# Mutations in a nanobody directed at a DUF2188 domain

The surface covered by the binder combined a helix with the neighboring edge of a β-sheet. The helix presented hydrophobic side chains among charged and polar ones, while the strand offered exposed backbone groups. This surface belonged to a DUF2188 domain-containing protein from Rhodanobacteraceae, and the binder was a nanobody (VHH) of 122 residues.

Target sequence: MQRTILYVPFNASAHGQWTLRRNADLVGQFPTRDDAMRHALALITSIQNLPGHEVAIKVEEEDGVWRLA

Starting nanobody sequence: QVQLQESGGGLVQAGGSLRLSCAASGNVSNIEIMGWYRQAPGKEREFVAGISRSGTTYYADSVKGRFTISRDNAKNTVYLQMNSLKPEDTAVYYCAVFERISSGGVFRLKYWGQGTQVTVSS

A model of the two together, with the target as the first chain:
């Protein structure tokens, strides 16, 4: 079983880019958090179609903590 | 287990409208995102629209402005209103449910509907 996590880190910069990471790798940069989420939702099926793969999306909260809640 | 029941597909002329529904039943307390994917013949399944528990909506660029996703929390049902339909919207549409794995921030796409055919003729 391989596990992939799509990370959406919180962007504290007022004019910076929101990122999407596939494990450690940068997938893309986006103007909003919602755009990053949309791309995560679009990417997830191509990953899940691979045999033995499990994928989850993990979102960092504003306070810099990667919350499970 | 979550069970998904889709409805609302069919044949429609270009420019027309359809409304898809997907009702979730079973252990629905952990549903975070409900949404729609579609798959045209010979193509990979692609994201169409999603809606979070809090009401945040997400749309693929190809459907933005034409499709509206909404959610009825009392019925655990997601709807996709599809307006201004084009022949390229022809596909099998699948309801999808993302479950919250823990008490925040982590979700997994876990459940799929059986799919409903949407055919848009010119």

All structures and outcomes described here were computed, and no affinity was measured. Residues are numbered sequentially along each chain, not by an antibody convention.

In the starting model, the nanobody's framework residues Y37, F47 and W112, together with Y58 of CDR2, lay against the target helix, and its D61 formed a salt bridge with target R38. CDR3 paired with the target strand at I57 and V59, and also reached the helix through F98 and L109. A script chose the mutations, and each trial was built on and compared with the running best.

## Trial 1: S102G + G105R + V106I + F107L

The CDR3 mutations S102G + G105R + V106I + F107L were predicted to stabilize the complex. R105 kept the backbone hydrogen bond that glycine had made with target V59 and added packing and a salt bridge with target E61. L107 retained the backbone bond to target I57 but gave up the phenylalanine's packing on M37, I57 and V59. I106 only grazed the strand, where valine had rested on target K58, and position 102 made no stable contact in either form. Elsewhere, binder Y58 gained packing on target R38.

The new charge pair may have outweighed the lost packing, although no mutation was tested alone. All four were carried forward.

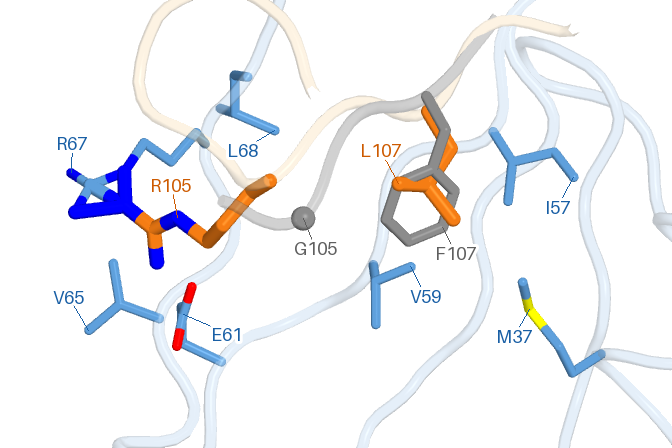
G105R and F107L near target M37, I57, V59 and E61, with old side chains in gray, new ones in orange and target residues in blue. Each close-up shows one of several predicted models, with close polar atoms joined by dashes; the description keeps to bonds found in a majority of the models.

## Trial 2: Y59S + L109F

With Y59S + L109F, predicted binding was much weaker, and the nanobody could not be placed reliably. Binder Y59, in CDR2, had only brushed target R38. L109, in CDR3, had packed on target I44 and Q48 and hydrogen-bonded to Q48 through its backbone. A rigid phenyl ring may have fitted poorly there, but removing the tyrosine could also have mattered. The running best was retained.

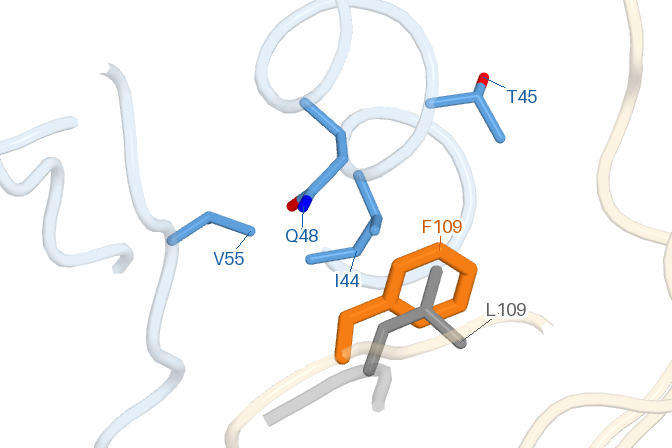
L109F with target I44, T45, Q48 and V55.

## Trial 3: Y59R + L107A

Y59R + L107A was computed to be strongly unfavorable and yielded no dependable model of the complex. Arginine introduced a positive charge near target R38, while alanine removed most of the hydrophobic side chain from the residue paired with target I57. Charge repulsion and poorer burial of the strand pairing were both plausible causes. Neither mutation was kept.

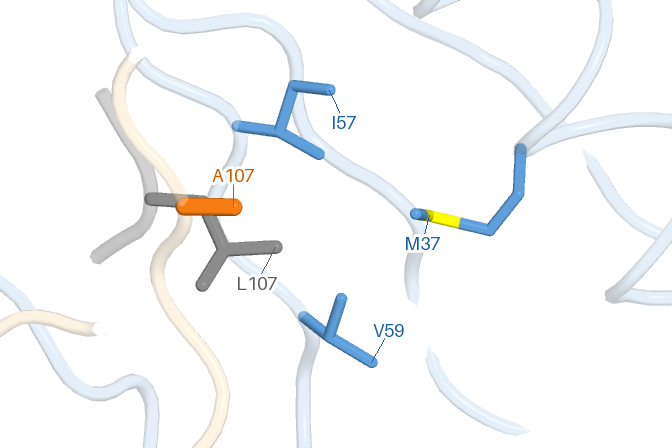
L107A with target M37, I57 and V59.

## Trial 4: Y59Q + R105N

The pair Y59Q + R105N gave a predicted loss. Glutamine, like tyrosine, made only marginal contact with target R38. N105 packed on target R67 but lacked the arginine's backbone bond to V59 and its interactions with E61, suggesting that this end of the strand pairing had slipped. Binder K64 also ceased to lie near the like charge of target R38, but any relief was evidently insufficient. The running best was unchanged.

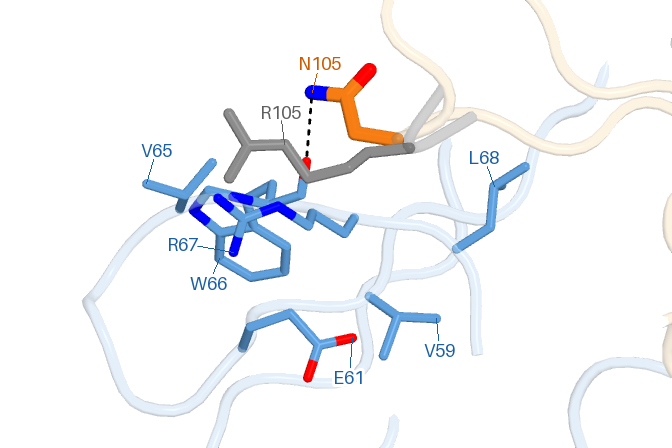
R105N with target V59, E61 and R67 among the surrounding residues.

## Trial 5: R100N + S103P

R100N + S103P was predicted to be beneficial. Neither CDR3 position touched the target consistently before or after mutation, so the contacts did not explain the result. Proline restricts backbone motion and might have helped shape the loop just ahead of its pairing segment, though its effect could not be separated from that of replacing the arginine. Both mutations entered the running best.

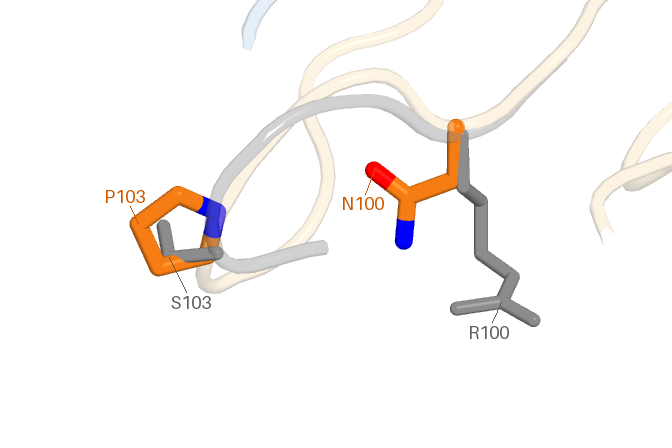
S103P and R100N, with no target residue near enough to be drawn.

## Trial 6: L107I + R108H

L107I + R108H was predicted to destabilize the complex substantially. I107 preserved the backbone bond with target I57. H108, however, lost the arginine's salt bridge with target E54 and made only a glancing contact with V55. Histidine is shorter and mostly uncharged at neutral pH, making it a poor substitute beside a carboxylate. The branching of isoleucine close to the backbone may also have altered the fit. The variant was discarded.

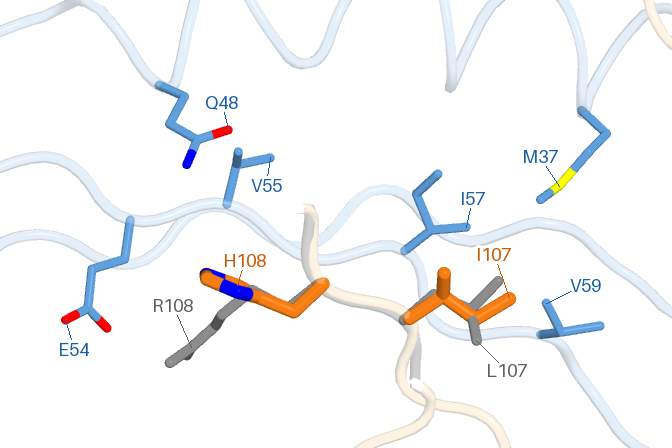
L107I and R108H with target M37, Q48, E54, V55, I57 and V59.

## Trial 7: Y58L + F98V + G104T + L109W

A large predicted loss followed Y58L + F98V + G104T + L109W, for which no reliable binding orientation emerged. Binder Y58 had covered target D34, M37, R38 and L41, F98 had packed on L41 and I44, and L109 had met I44 and Q48. G104 had no persistent contact. Shrinking two aromatic residues while enlarging the leucine probably spoiled the fit along the helix, but the cost could not be apportioned. None of the changes was adopted.

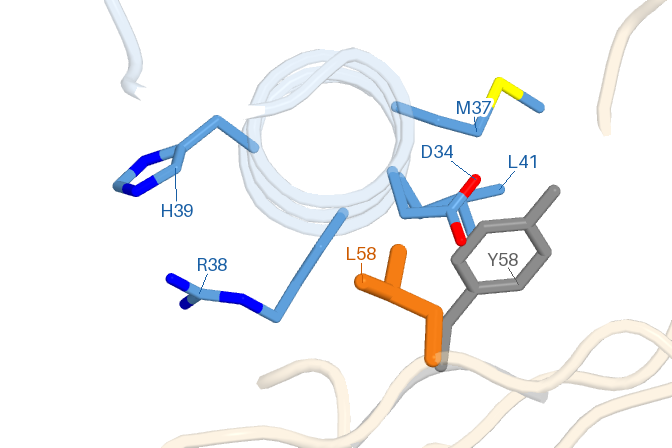
Y58L, superimposed on the earlier design's pose, with target D34, M37, R38, H39 and L41.

## Trial 8: V28T + S54G

V28T + S54G was predicted to be neutral. Binder positions 28, in CDR1, and 54, in CDR2, had no lasting contact with the target in either design. Adding a hydroxyl at one and removing the side chain at the other thus appeared to be tolerated, and the running best stayed in place.

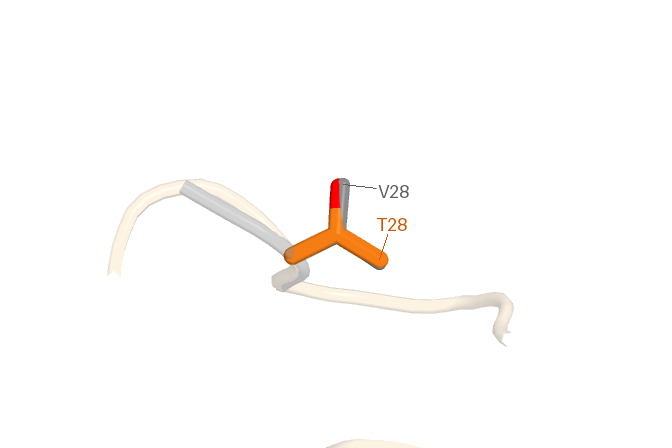
V28T, with no target residue within drawing distance.

## Trial 9: Y58N + L109Y

The combination Y58N + L109Y was predicted to be highly deleterious, leaving the nanobody's position unresolved. A small, polar asparagine would not be expected to reproduce the tyrosine's coverage of target M37 and L41. At position 109, every aromatic replacement had now accompanied the loss of a reliable model, suggesting limited room beside target I44 and Q48, although each had come with other mutations. The pair was rejected.

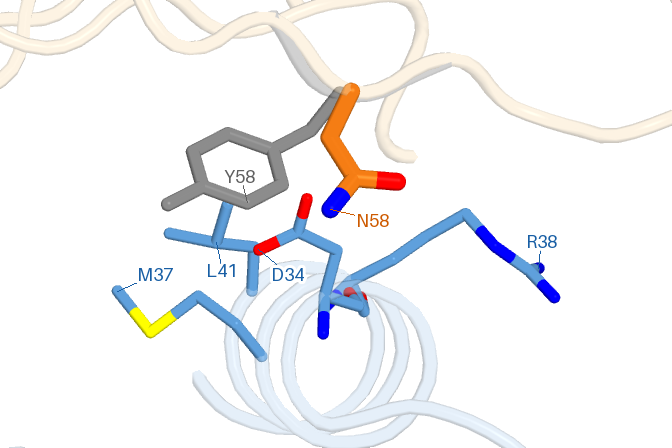
Y58N, overlaid on the earlier design's pose, with target D34, M37, R38 and L41.

## Trial 10: Y58W + I106Y

Predicted binding was essentially unchanged by Y58W + I106Y. W58 covered the same helix residues as tyrosine and added a hydrogen bond to target D34. Y106 packed on target K58, as I106 did in the running best by this stage. Both sites seemed able to accommodate a larger side chain, but the extra hydrogen bond came with no net benefit, and the mutations were not carried forward.

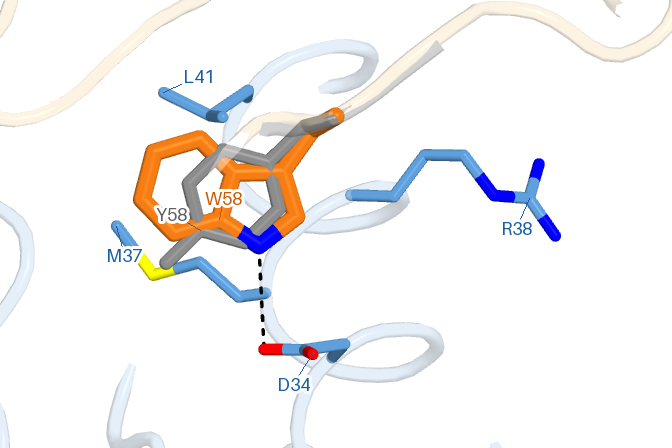
Y58W with target D34, M37, R38 and L41.

## Trial 11: E32D + Y59E

E32D + Y59E was computed to be strongly favorable. Binder position 32, in CDR1, remained without stable target contact, and E59 only brushed target R38. Binder I33 gained packing on target L41. In CDR3, R105 and L107 now packed on target V59 and R108 on A56, while the contacts of R105 with E61 and the salt bridge of R108 with E54 disappeared.

These shifts did not readily account for so large a change. Glutamate may have complemented the positive charge of R38 at a distance, consistent with the poorer results of variants carrying serine, glutamine or arginine at position 59. Alternatively, D32 may have repositioned its neighbor I33. This variant became the running best.

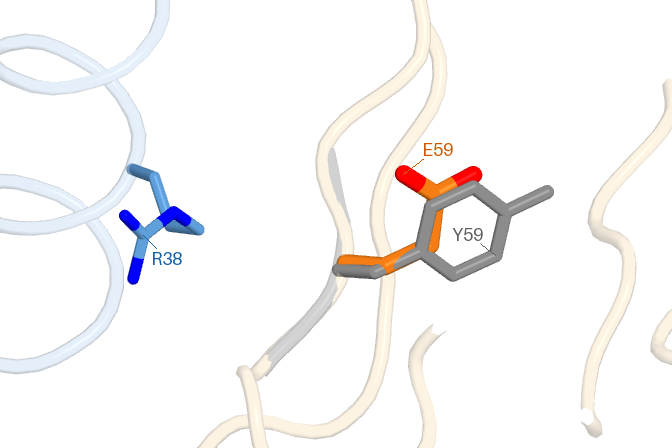
Y59E beside target R38.

## Trial 12: R105L + L107W

For R105L + L107W, predicted binding was far weaker. Both backbone bonds to the strand survived, and packing extended to target E61 for L105 and to M37 and I57 for W107. Binder I33, however, lost contact with target L41. The bulky indole may have displaced the nanobody from the helix, and leucine offered no charge to complement E61. The running best was kept.

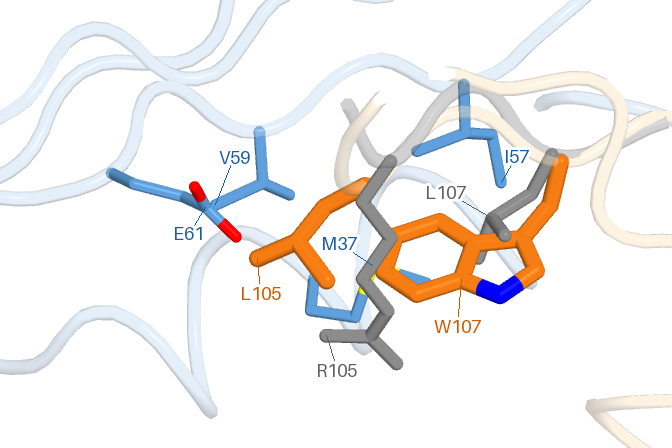
L107W and R105L with target M37, I57, V59 and E61.

## Trial 13: Y58F + I106T + L107M + L109I

Y58F + I106T + L107M + L109I produced a large predicted loss. F58 maintained the tyrosine's packing, T106 hydrogen-bonded to target K58 and packed on A69, and M107 kept its backbone bond while shifting its packing from V59 to M37. I109 still met target I44 but lost both the packing and the backbone bond with Q48, a plausible source of the penalty. The salt bridge between binder R108 and target E54 returned without rescuing the variant, which was dropped.

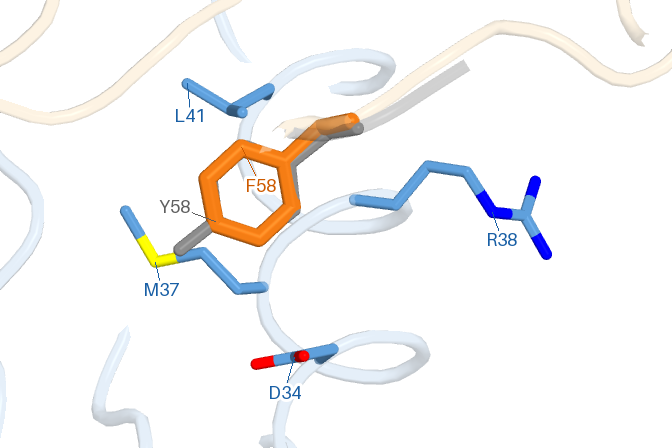
Y58F with target D34, M37, R38 and L41.

## Trial 14: R105Q + R108Y

R105Q + R108Y was predicted to destabilize the complex markedly. The local contacts offered little explanation, since Q105 kept its backbone bond and packing with target V59 and Y108 still rested on A56. Contact with target R38 passed from binder Y58 to F47, and L107 lost its packing on V59. Removing two positive charges may have reduced attraction to a strand flanked by E54 and E61, even without direct salt bridges. Both arginines were retained.

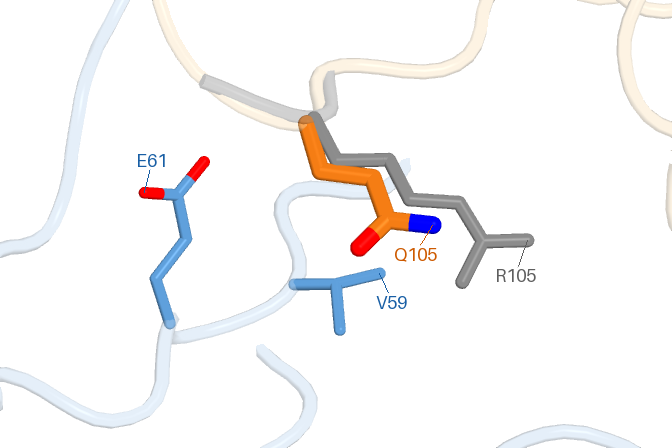
R105Q with target V59 and E61.

## Trial 15: L107I + L109D

The mutations L107I + L109D were computed to be very unfavorable, and no trustworthy pose was obtained. Aspartate placed a charge where leucine had packed on target I44 and Q48, which would be costly to bury. Isoleucine again replaced the leucine paired with target I57 and may have contributed. The running best was unaffected.

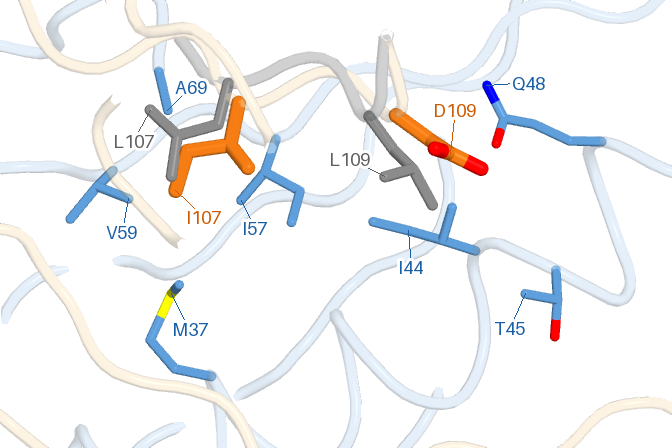
L107I and L109D with target residues including I44, Q48, I57 and V59.

## Trial 16: I33W + L107M

I33W + L107M was predicted to be strongly deleterious. W33 packed on target L41, as isoleucine had, while M107 kept the backbone bond to I57 and packed on that residue instead of V59. Binder R105 even regained its packing and salt bridge with target E61. The contacts gave no clear cause, though crowding by tryptophan or the flexibility of methionine could have played a part. Neither mutation was adopted.

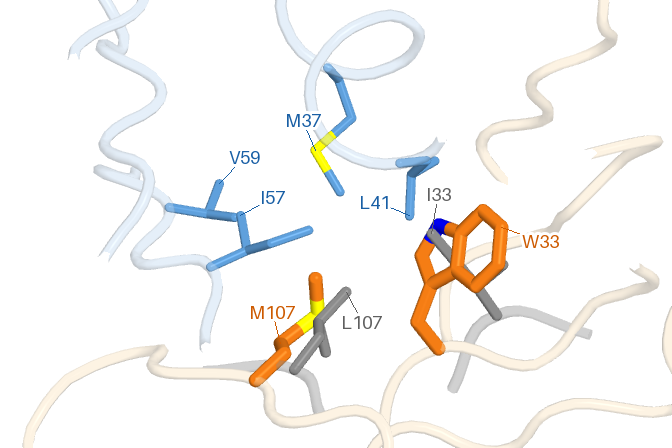
L107M and I33W with target M37, L41, I57 and V59.

## The final design and the preferences of the target

The best design overall came from trial 11 and carried E32D + Y59E + R100N + S102G + S103P + G105R + V106I + F107L. Its interface was modelled with confidence, and its predicted binding was much stronger than that of the starting nanobody.

Final nanobody sequence: QVQLQESGGGLVQAGGSLRLSCAASGNVSNIDIMGWYRQAPGKEREFVAGISRSGTTYEADSVKGRFTISRDNAKNTVYLQMNSLKPEDTAVYYCAVFENIGPGRILRLKYWGQGTQVTVSS

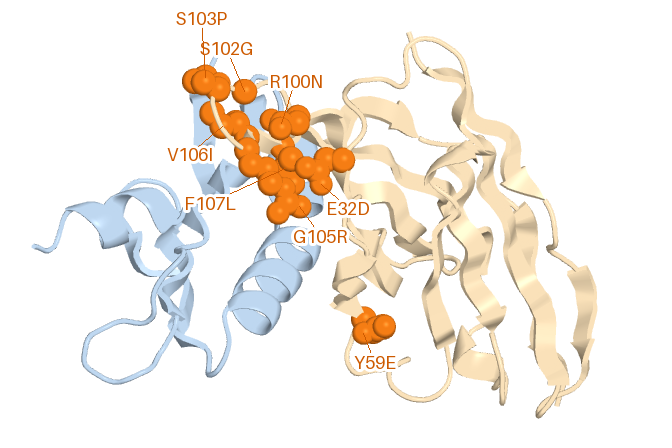
The final complex, with the target in pale blue, the binder in pale orange and side chains that differ from the start as orange spheres.

Because mutations were always combined, preferences at single positions remained inferences. On the helix, the predictions favored hydrophobic coverage of target L41, I44 and T45, supplied by binder I33, Y37, F47, F98, L109 and W112. They favored a large aromatic residue, tyrosine or tryptophan, at binder position 58, and acidic residues near target R38, namely E59 and the salt-bridging D61.

Along the strand, the predictions favored backbone pairing of binder positions 105 and 107 with target V59 and I57, leucine at 107, and arginine at 105 and 108, even though the arginines' salt bridges came and went. Position 106 accepted isoleucine or tyrosine against target K58. The changes to avoid were those that repeatedly accompanied predicted losses: removing either arginine, placing a smaller, non-aromatic residue at 58, and replacing L107 or L109, whether with a ring, a smaller or charged side chain, or even the closely related isoleucine.